Engineer: How does a small protein grip a surface that mixes aromatic rings, methionines, charged side chains and exposed backbone? The target is a Bacillota bis(5'-nucleosyl)-tetraphosphatase (asymmetrical), and the binder has 76 residues.

Target: MRYEKSCGAVVFRQIGETWHVLLIRHERGHHISFPKGHVEPGENERQTAEREVLEETGIRVSVDMRFRAENRYMARPDVEKLVVFFVGIAGDQEPVAQQGEVAVAEWVDVDQAFERLTYEHDRRILRRALRYVRKGIAK

Starting binder: MASEEELAKMSPEELMKYWEENPGTTKFDPVLAQMKAFLEKGVVTKDQVLEIMDVFQENNPITIEEGERLREFLAQ

Modelled complex:
């Protein structure tokens, strides 16, 4: 049994009362998801998440680690994977897809994002993350 | 998107192509049953089931419990 760990973020942008979320599609696949990637030697979870968002999308964000969502699954028959997501709120930035790795990086209206996301676990994470950021504003 | 009846008629190669083109659409339990049937009929070997399931999991992540059930099946 091998173990892998990745970190990423559900990154939001607010325009008025409308929330948008940062989604990507990799060059080598059809699935649409949040930016994330493997933990590198010497990195903590925050460093990994912020680096991967920057590398894959060009978006600079500081993550809020008080929101933490984990997804554990079998990535291959012999590989157990943990993915950790934090939340970030980006200002007025436009994404630039990482050449050669990311085919699409874009802000998507959150209502459309629920339909655009490929995997149910990502939709569940989005629902929790959206609730979290809306409550932060209400306070 | 293919129906359950259409998927049941597919070869291993056709299934792998379907999963690559349609990620996040296919449930584990029917696929495990299909692999058991292929193995029983001699269509695939256990090593080939591993390869086939590798493609499935790449496109349709499975739970830890589902992974345990797959490993138990392959150990028989």
């Amino acid at each position: 049994m091998r173990y892998e760990k990745s970190c990423g973020a559900v990154v939001f942008r607010q325009i008025g009362e409308t929330w948008h979320v940062l989604l990507i599609r990799h060059e080598r696949g059809h699935h649409i998801s949040f930016p994330k990637g493997h933990v590198e030697p010497g990195e903590n979870e925050r460093q990994t998440a912020e680096r991967e968002v920057l590398e894959e999308t060009g978006i600079r964000v500081s993550v809020d680690m008080r929101f933490r969502a984990e997804n554990r699954y079998m990535a291959r028959p012999d590989v157990e994977k943990l993915v950790v997501f934090f939340v970030g709120i980006a200002g007025d930035q436009e994404p630039v897809a990482q050449q050669g790795e990311v085919a699409v990086a874009e802000w998507v209206d959150v209502d459309q994002a629920f339909e655009r996301l490929t995997y149910e676990h990502d939709r569940r994470i989005l629902r929790r993350a959206l609730r979290y950021v809306r409550k932060g504003i209400a306070k | 998107m293919a129906s359950e009846e259409e998927l049941a008629k597919m070869s291993p190669e056709e299934l792998m192509k379907y999963w690559e083109e349609n990620p996040g659409t296919t449930k584990f339990d029917p696929v495990l049953a299909q692999m058991k049937a292929f193995l029983e009929k001699g269509v695939v070997t256990k090593d080939q089931v591993l390869e086939i399931m590798d493609v499935f999991q790449e496109n349709n992540p499975i739970t830890i419990e589902e992974g345990e059930r797959l490993r138990e099946f392959l150990a028989q």

Analyst: It has to suit polar and nonpolar groups lying side by side. All structures and binding effects here are computed, not measured. Each round is compared with the template, the best design so far.

Engineer: Binder Asn59, in helix 4, hydrogen-bonds through its backbone to target Tyr119. What's the verdict on p.Asn59Asp: tighter, looser or the same?

Analyst: Much looser, by prediction, with no reliable placement on the target. Aspartate keeps the same backbone, so the added charge may be the problem.

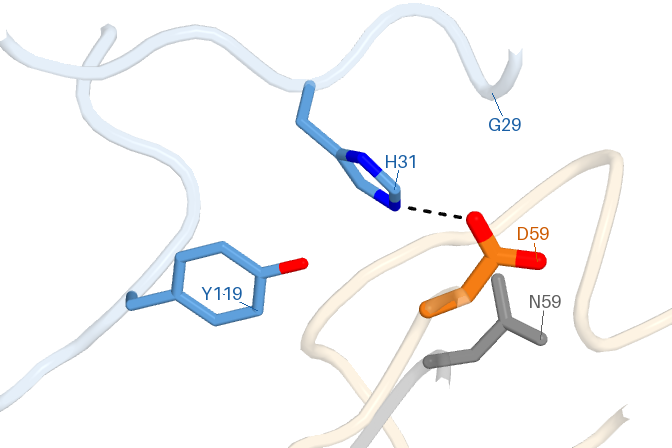
The p.Asn59Asp site with target Gly29, His31 and Tyr119, showing the old side chain in gray, the new in orange and target residues in blue. These views use one predicted model apiece and draw its polar contacts as dashes; the description keeps to bonds found in a majority of the models.

Engineer: Binder Thr63, in a loop, only grazes target Met74. What's the likely effect of p.Thr63Asp?

Analyst: Likely a large loss in binding. The pose becomes uncertain, which so faint a contact doesn't explain.

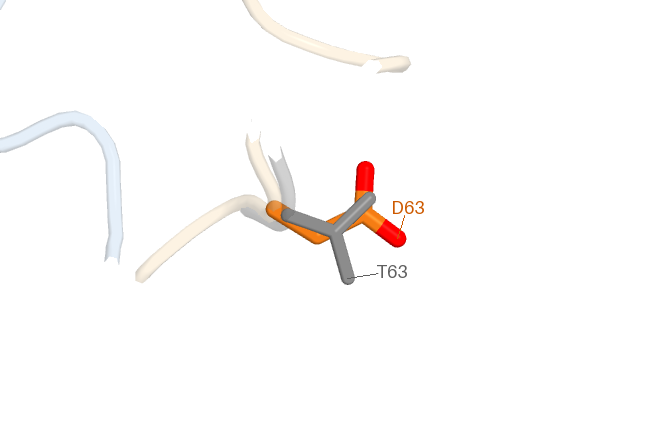
The p.Thr63Asp site, with no target residue near enough to draw.

Engineer: Binder Glu20, in helix 2, brushes target His30. Does p.Glu20Asp enhance binding?

Analyst: No, predicted binding is essentially unaltered. Aspartate brushes His30 too, so length seems unimportant here. The template stays.

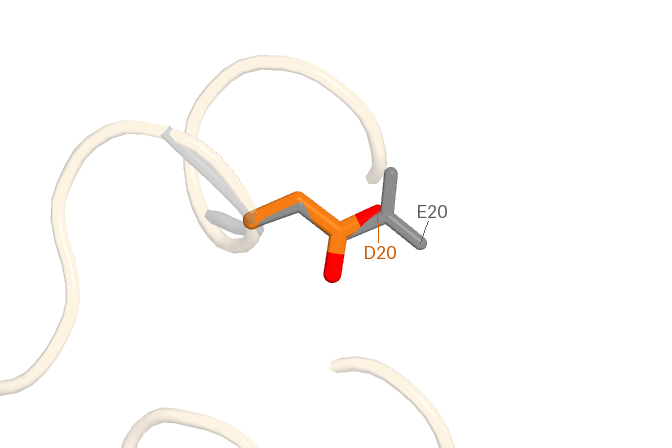
The p.Glu20Asp site, with no target residue in drawing range.

Engineer: Binder Pro61, in a loop, rests against target Tyr73 and Tyr119. Is p.Pro61Lys tighter, looser or the same?

Analyst: Far looser in the prediction, and no dependable pose emerges. A flexible, charged chain probably can't replace a compact ring between these aromatics.

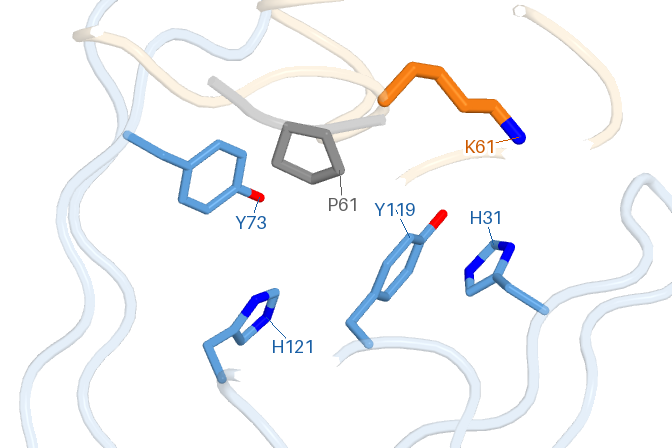
The p.Pro61Lys variant laid onto the template's pose, with target His31, Tyr73, Tyr119 and His121.

Engineer: What should we expect from p.Pro61Ala, at that same contact with the tyrosines?

Analyst: A large expected loss, again without a trustworthy pose. Alanine is small and neutral, which suggests that proline's own shape and backbone restraint matter.

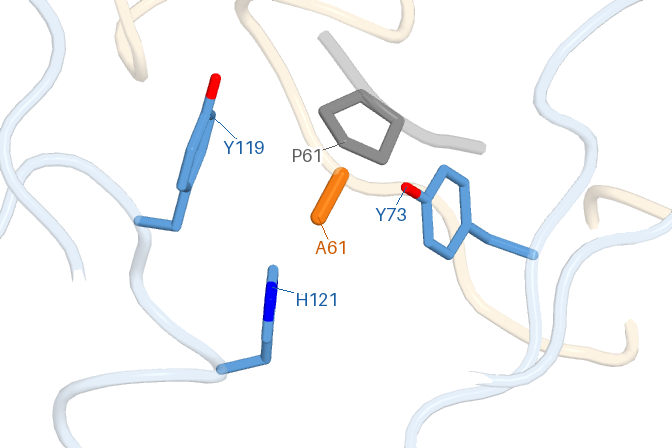
The p.Pro61Ala site with target Tyr73, Tyr119 and His121.

Engineer: Binder Arg71, in helix 5, lies against target Met1. Does p.Arg71His enhance binding?

Analyst: No, it sharply reduces predicted binding and leaves the pose in doubt. Histidine may lack the necessary reach or charge.

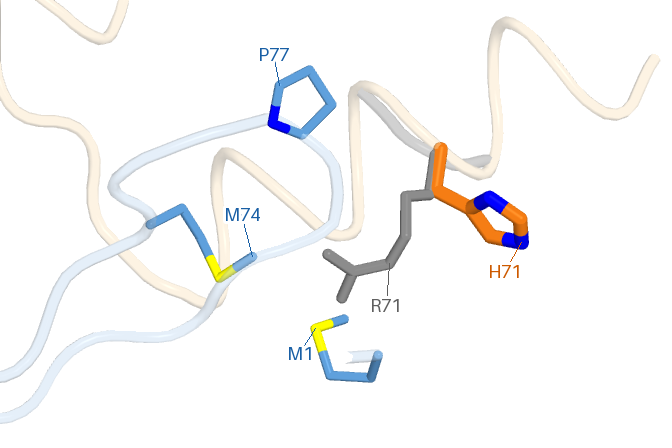
The p.Arg71His variant laid onto the template's pose, with target Met1, Met74 and Pro77.

Engineer: Binder Gln57, in helix 4, hydrogen-bonds to target Met74's backbone and contacts Arg76 and Pro77. What's the verdict on p.Gln57Met?

Analyst: Much tighter, as modelled, and this becomes the template. Methionine gives up the hydrogen bond but nestles against Met74, Arg76 and Pro77. A flexible, nonpolar chain probably suits their hydrocarbon portions better than an amide does.

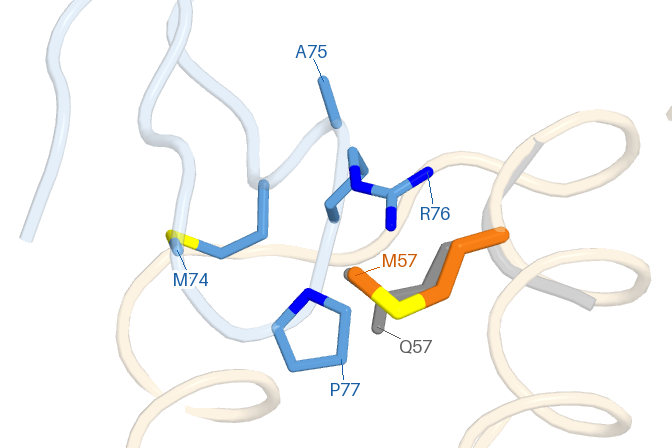
The p.Gln57Met site with target Met74, Ala75, Arg76 and Pro77.

Engineer: In this template, binder Arg71 contacts target Met1 and Pro77 and hydrogen-bonds to Pro77's backbone. What's the likely effect of p.Arg71Met?

Analyst: Likely a large loss. Methionine keeps only the nonpolar contact with Pro77, which binder Leu50 now also meets. Taken with histidine, this suggests the position needs both arginine's length and its hydrogen-bonding tip.

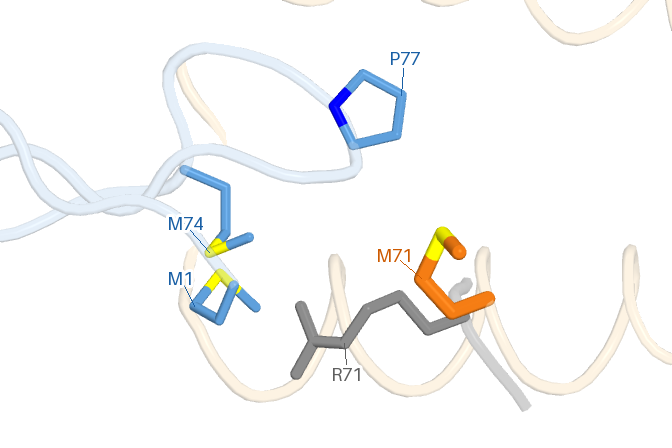
The p.Arg71Met site with target Met1, Met74 and Pro77.

Engineer: Binder Leu74, in helix 5, lightly touches target Pro77. Does p.Leu74Phe enhance binding?

Analyst: No, it reduces predicted binding. Phenylalanine makes no lasting contact with the target, perhaps because its rigid ring fits poorly here.

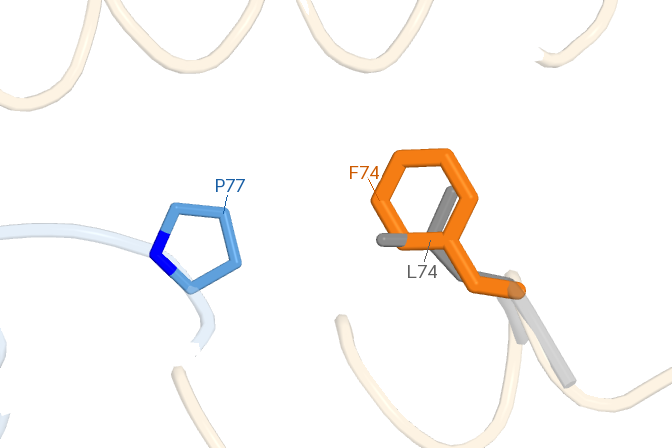
The p.Leu74Phe site with target Pro77.

Engineer: Binder Pro61 still rests on target Tyr73 and Tyr119. With Met57 in the binder, is p.Pro61Ala tighter, looser or the same?

Analyst: Predicted to be far looser. Alanine merely skims target Tyr73 and His121 and loses Tyr119, supporting the idea that the ring provides the fit.

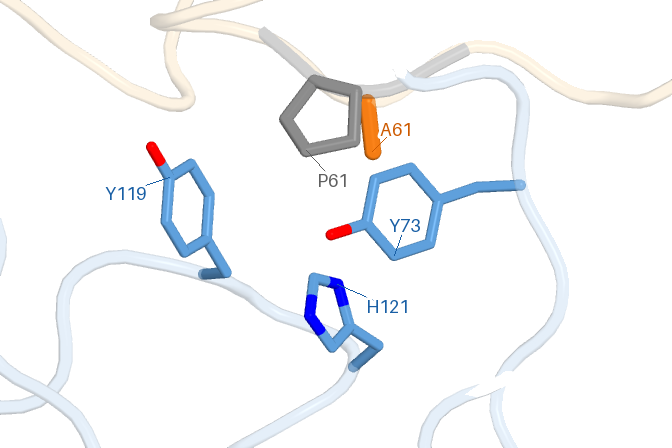
The p.Pro61Ala site with target Tyr73, Tyr119 and His121.

Engineer: Binder Met57 lies across target Met74, Arg76 and Pro77. What's the likely effect of p.Met57Trp?

Analyst: Likely a steep loss, with no convincing bound arrangement. The bulky indole probably can't follow the surface as methionine does.

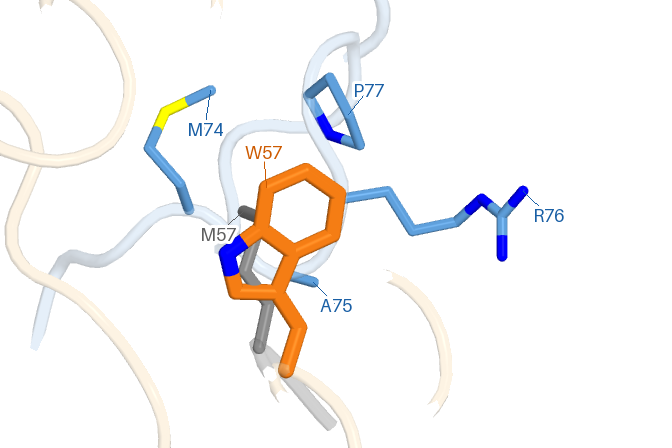
The p.Met57Trp site with target Met74, Ala75, Arg76 and Pro77.

Engineer: Binder Ile62, in a loop, touches target Met74 and forms a backbone-to-backbone hydrogen bond with it. Does p.Ile62Val enhance binding?

Analyst: Yes, it enhances predicted binding and joins Met57 in the template. Valine keeps both interactions, while binder Leu50 gains contact with target Pro77, Met57 with target Ala75, and Pro61 with target His121. Removing one carbon may let the surfaces settle closer.

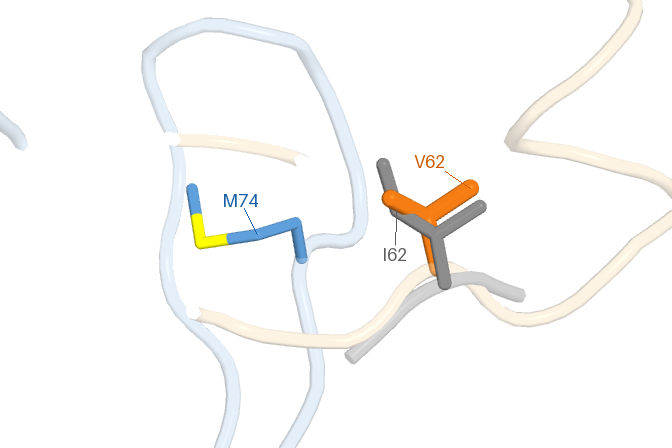
The p.Ile62Val site with target Met74.

Engineer: Binder Glu20 still just brushes target His30. What's the verdict on p.Glu20Gln?

Analyst: About the same, by prediction. Glutamine keeps that faint contact, so charge seems to matter as little as length. The template retains glutamate.

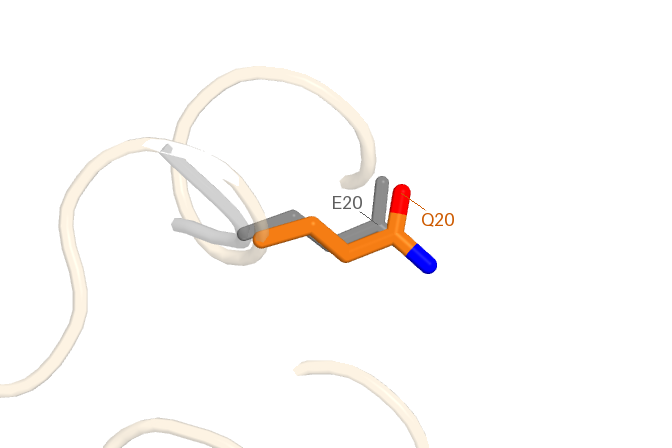
The p.Glu20Gln site, with no target residue close enough to show.

Engineer: Binder Asp54, in helix 4, forms a salt bridge with target Arg76. What's the likely effect of p.Asp54Asn?

Analyst: Likely a gain in binding, and the substitution is carried forward. Asparagine lies against Arg76 without the salt bridge, and binder Leu74 now rests on target Pro77. A neutral amide may be cheaper to shield from water, though the contacts don't settle the cause.

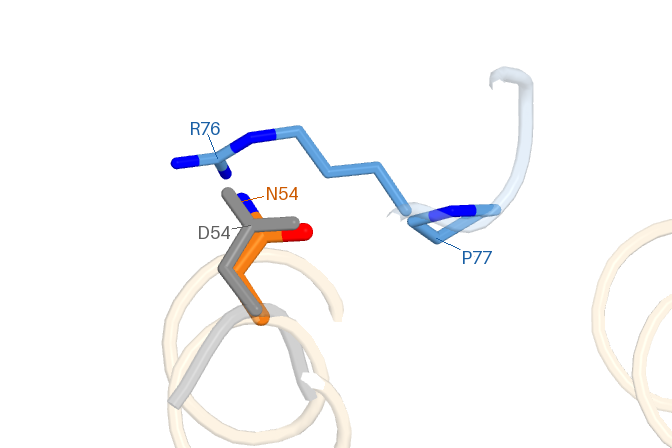
The p.Asp54Asn site with target Arg76 and Pro77.

Engineer: Binder Met57 now covers target Met74, Ala75, Arg76 and Pro77. Does p.Met57Trp enhance binding in this template?

Analyst: No, predicted binding falls sharply and the pose is again unreliable. Being nonpolar apparently isn't enough without a slender shape.

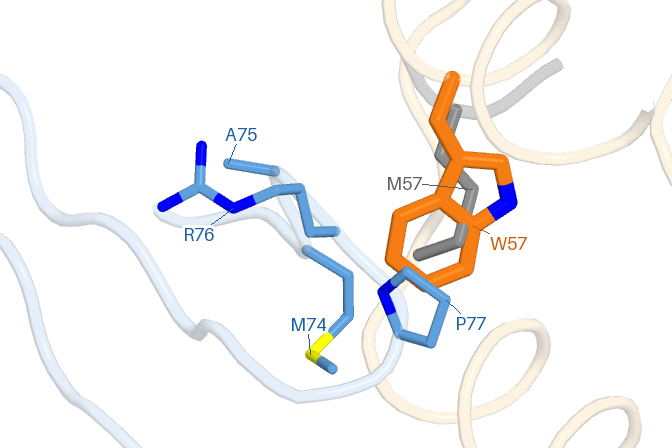
The p.Met57Trp site with target Met74, Ala75, Arg76 and Pro77.

Engineer: Binder Gly24, in a loop, grazes target Thr118 and Tyr119. Is p.Gly24Trp tighter, looser or the same?

Analyst: Much looser, as computed, with no credible pose. Tryptophan may crowd the target or strain a loop that relies on glycine.

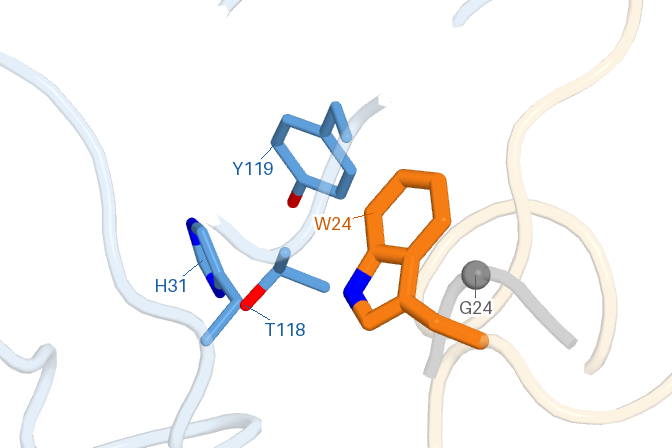
The p.Gly24Trp site with target His31, Thr118 and Tyr119.

Engineer: Which design is best overall?

Analyst: The one with p.Asp54Asn + p.Gln57Met + p.Ile62Val. It is predicted to bind far better than the start, with a confidently modelled interface.

Final binder: MASEEELAKMSPEELMKYWEENPGTTKFDPVLAQMKAFLEKGVVTKDQVLEIMNVFMENNPVTIEEGERLREFLAQ

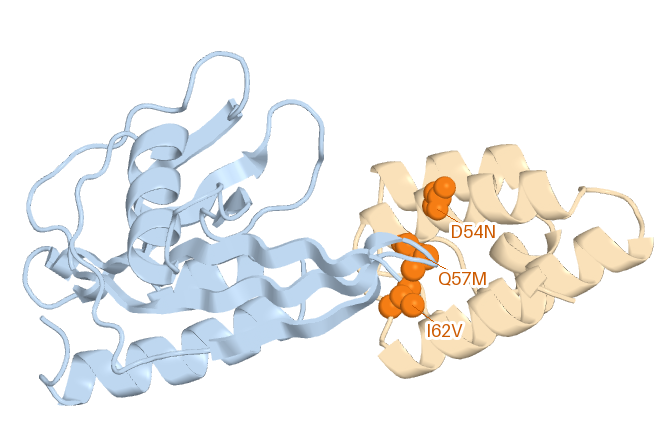
The final complex, with the target pale blue, the binder pale orange and side chains that differ from the start as orange spheres.

Engineer: So what does this target want from a binder?

Analyst: The predictions favor close nonpolar coverage of the target's stretch from Met74 to Pro77. That means slender methionine at binder position 57, valine at 62 with its backbone bond to target Met74, and binder Leu50, Leu70 and Leu74 around target Pro77. Beside target Arg76 they favor neutral asparagine at 54, while binder Glu58 supplies a salt bridge.

They also favor keeping binder Pro61 against target Tyr119 and His121, and binder Arg71 reaching target Met1 and Pro77's backbone. Binder Pro23, against target His30, His31 and Thr118, and binder Ile64, against target Tyr73, Met74 and Glu80, extend the interface but are untested.

Binder position 20 tolerates aspartate or glutamine. The predictions argue against aspartate at 59 or 63, large aromatics at 24, 57 or 74, and replacing the binder's Pro61 or Arg71.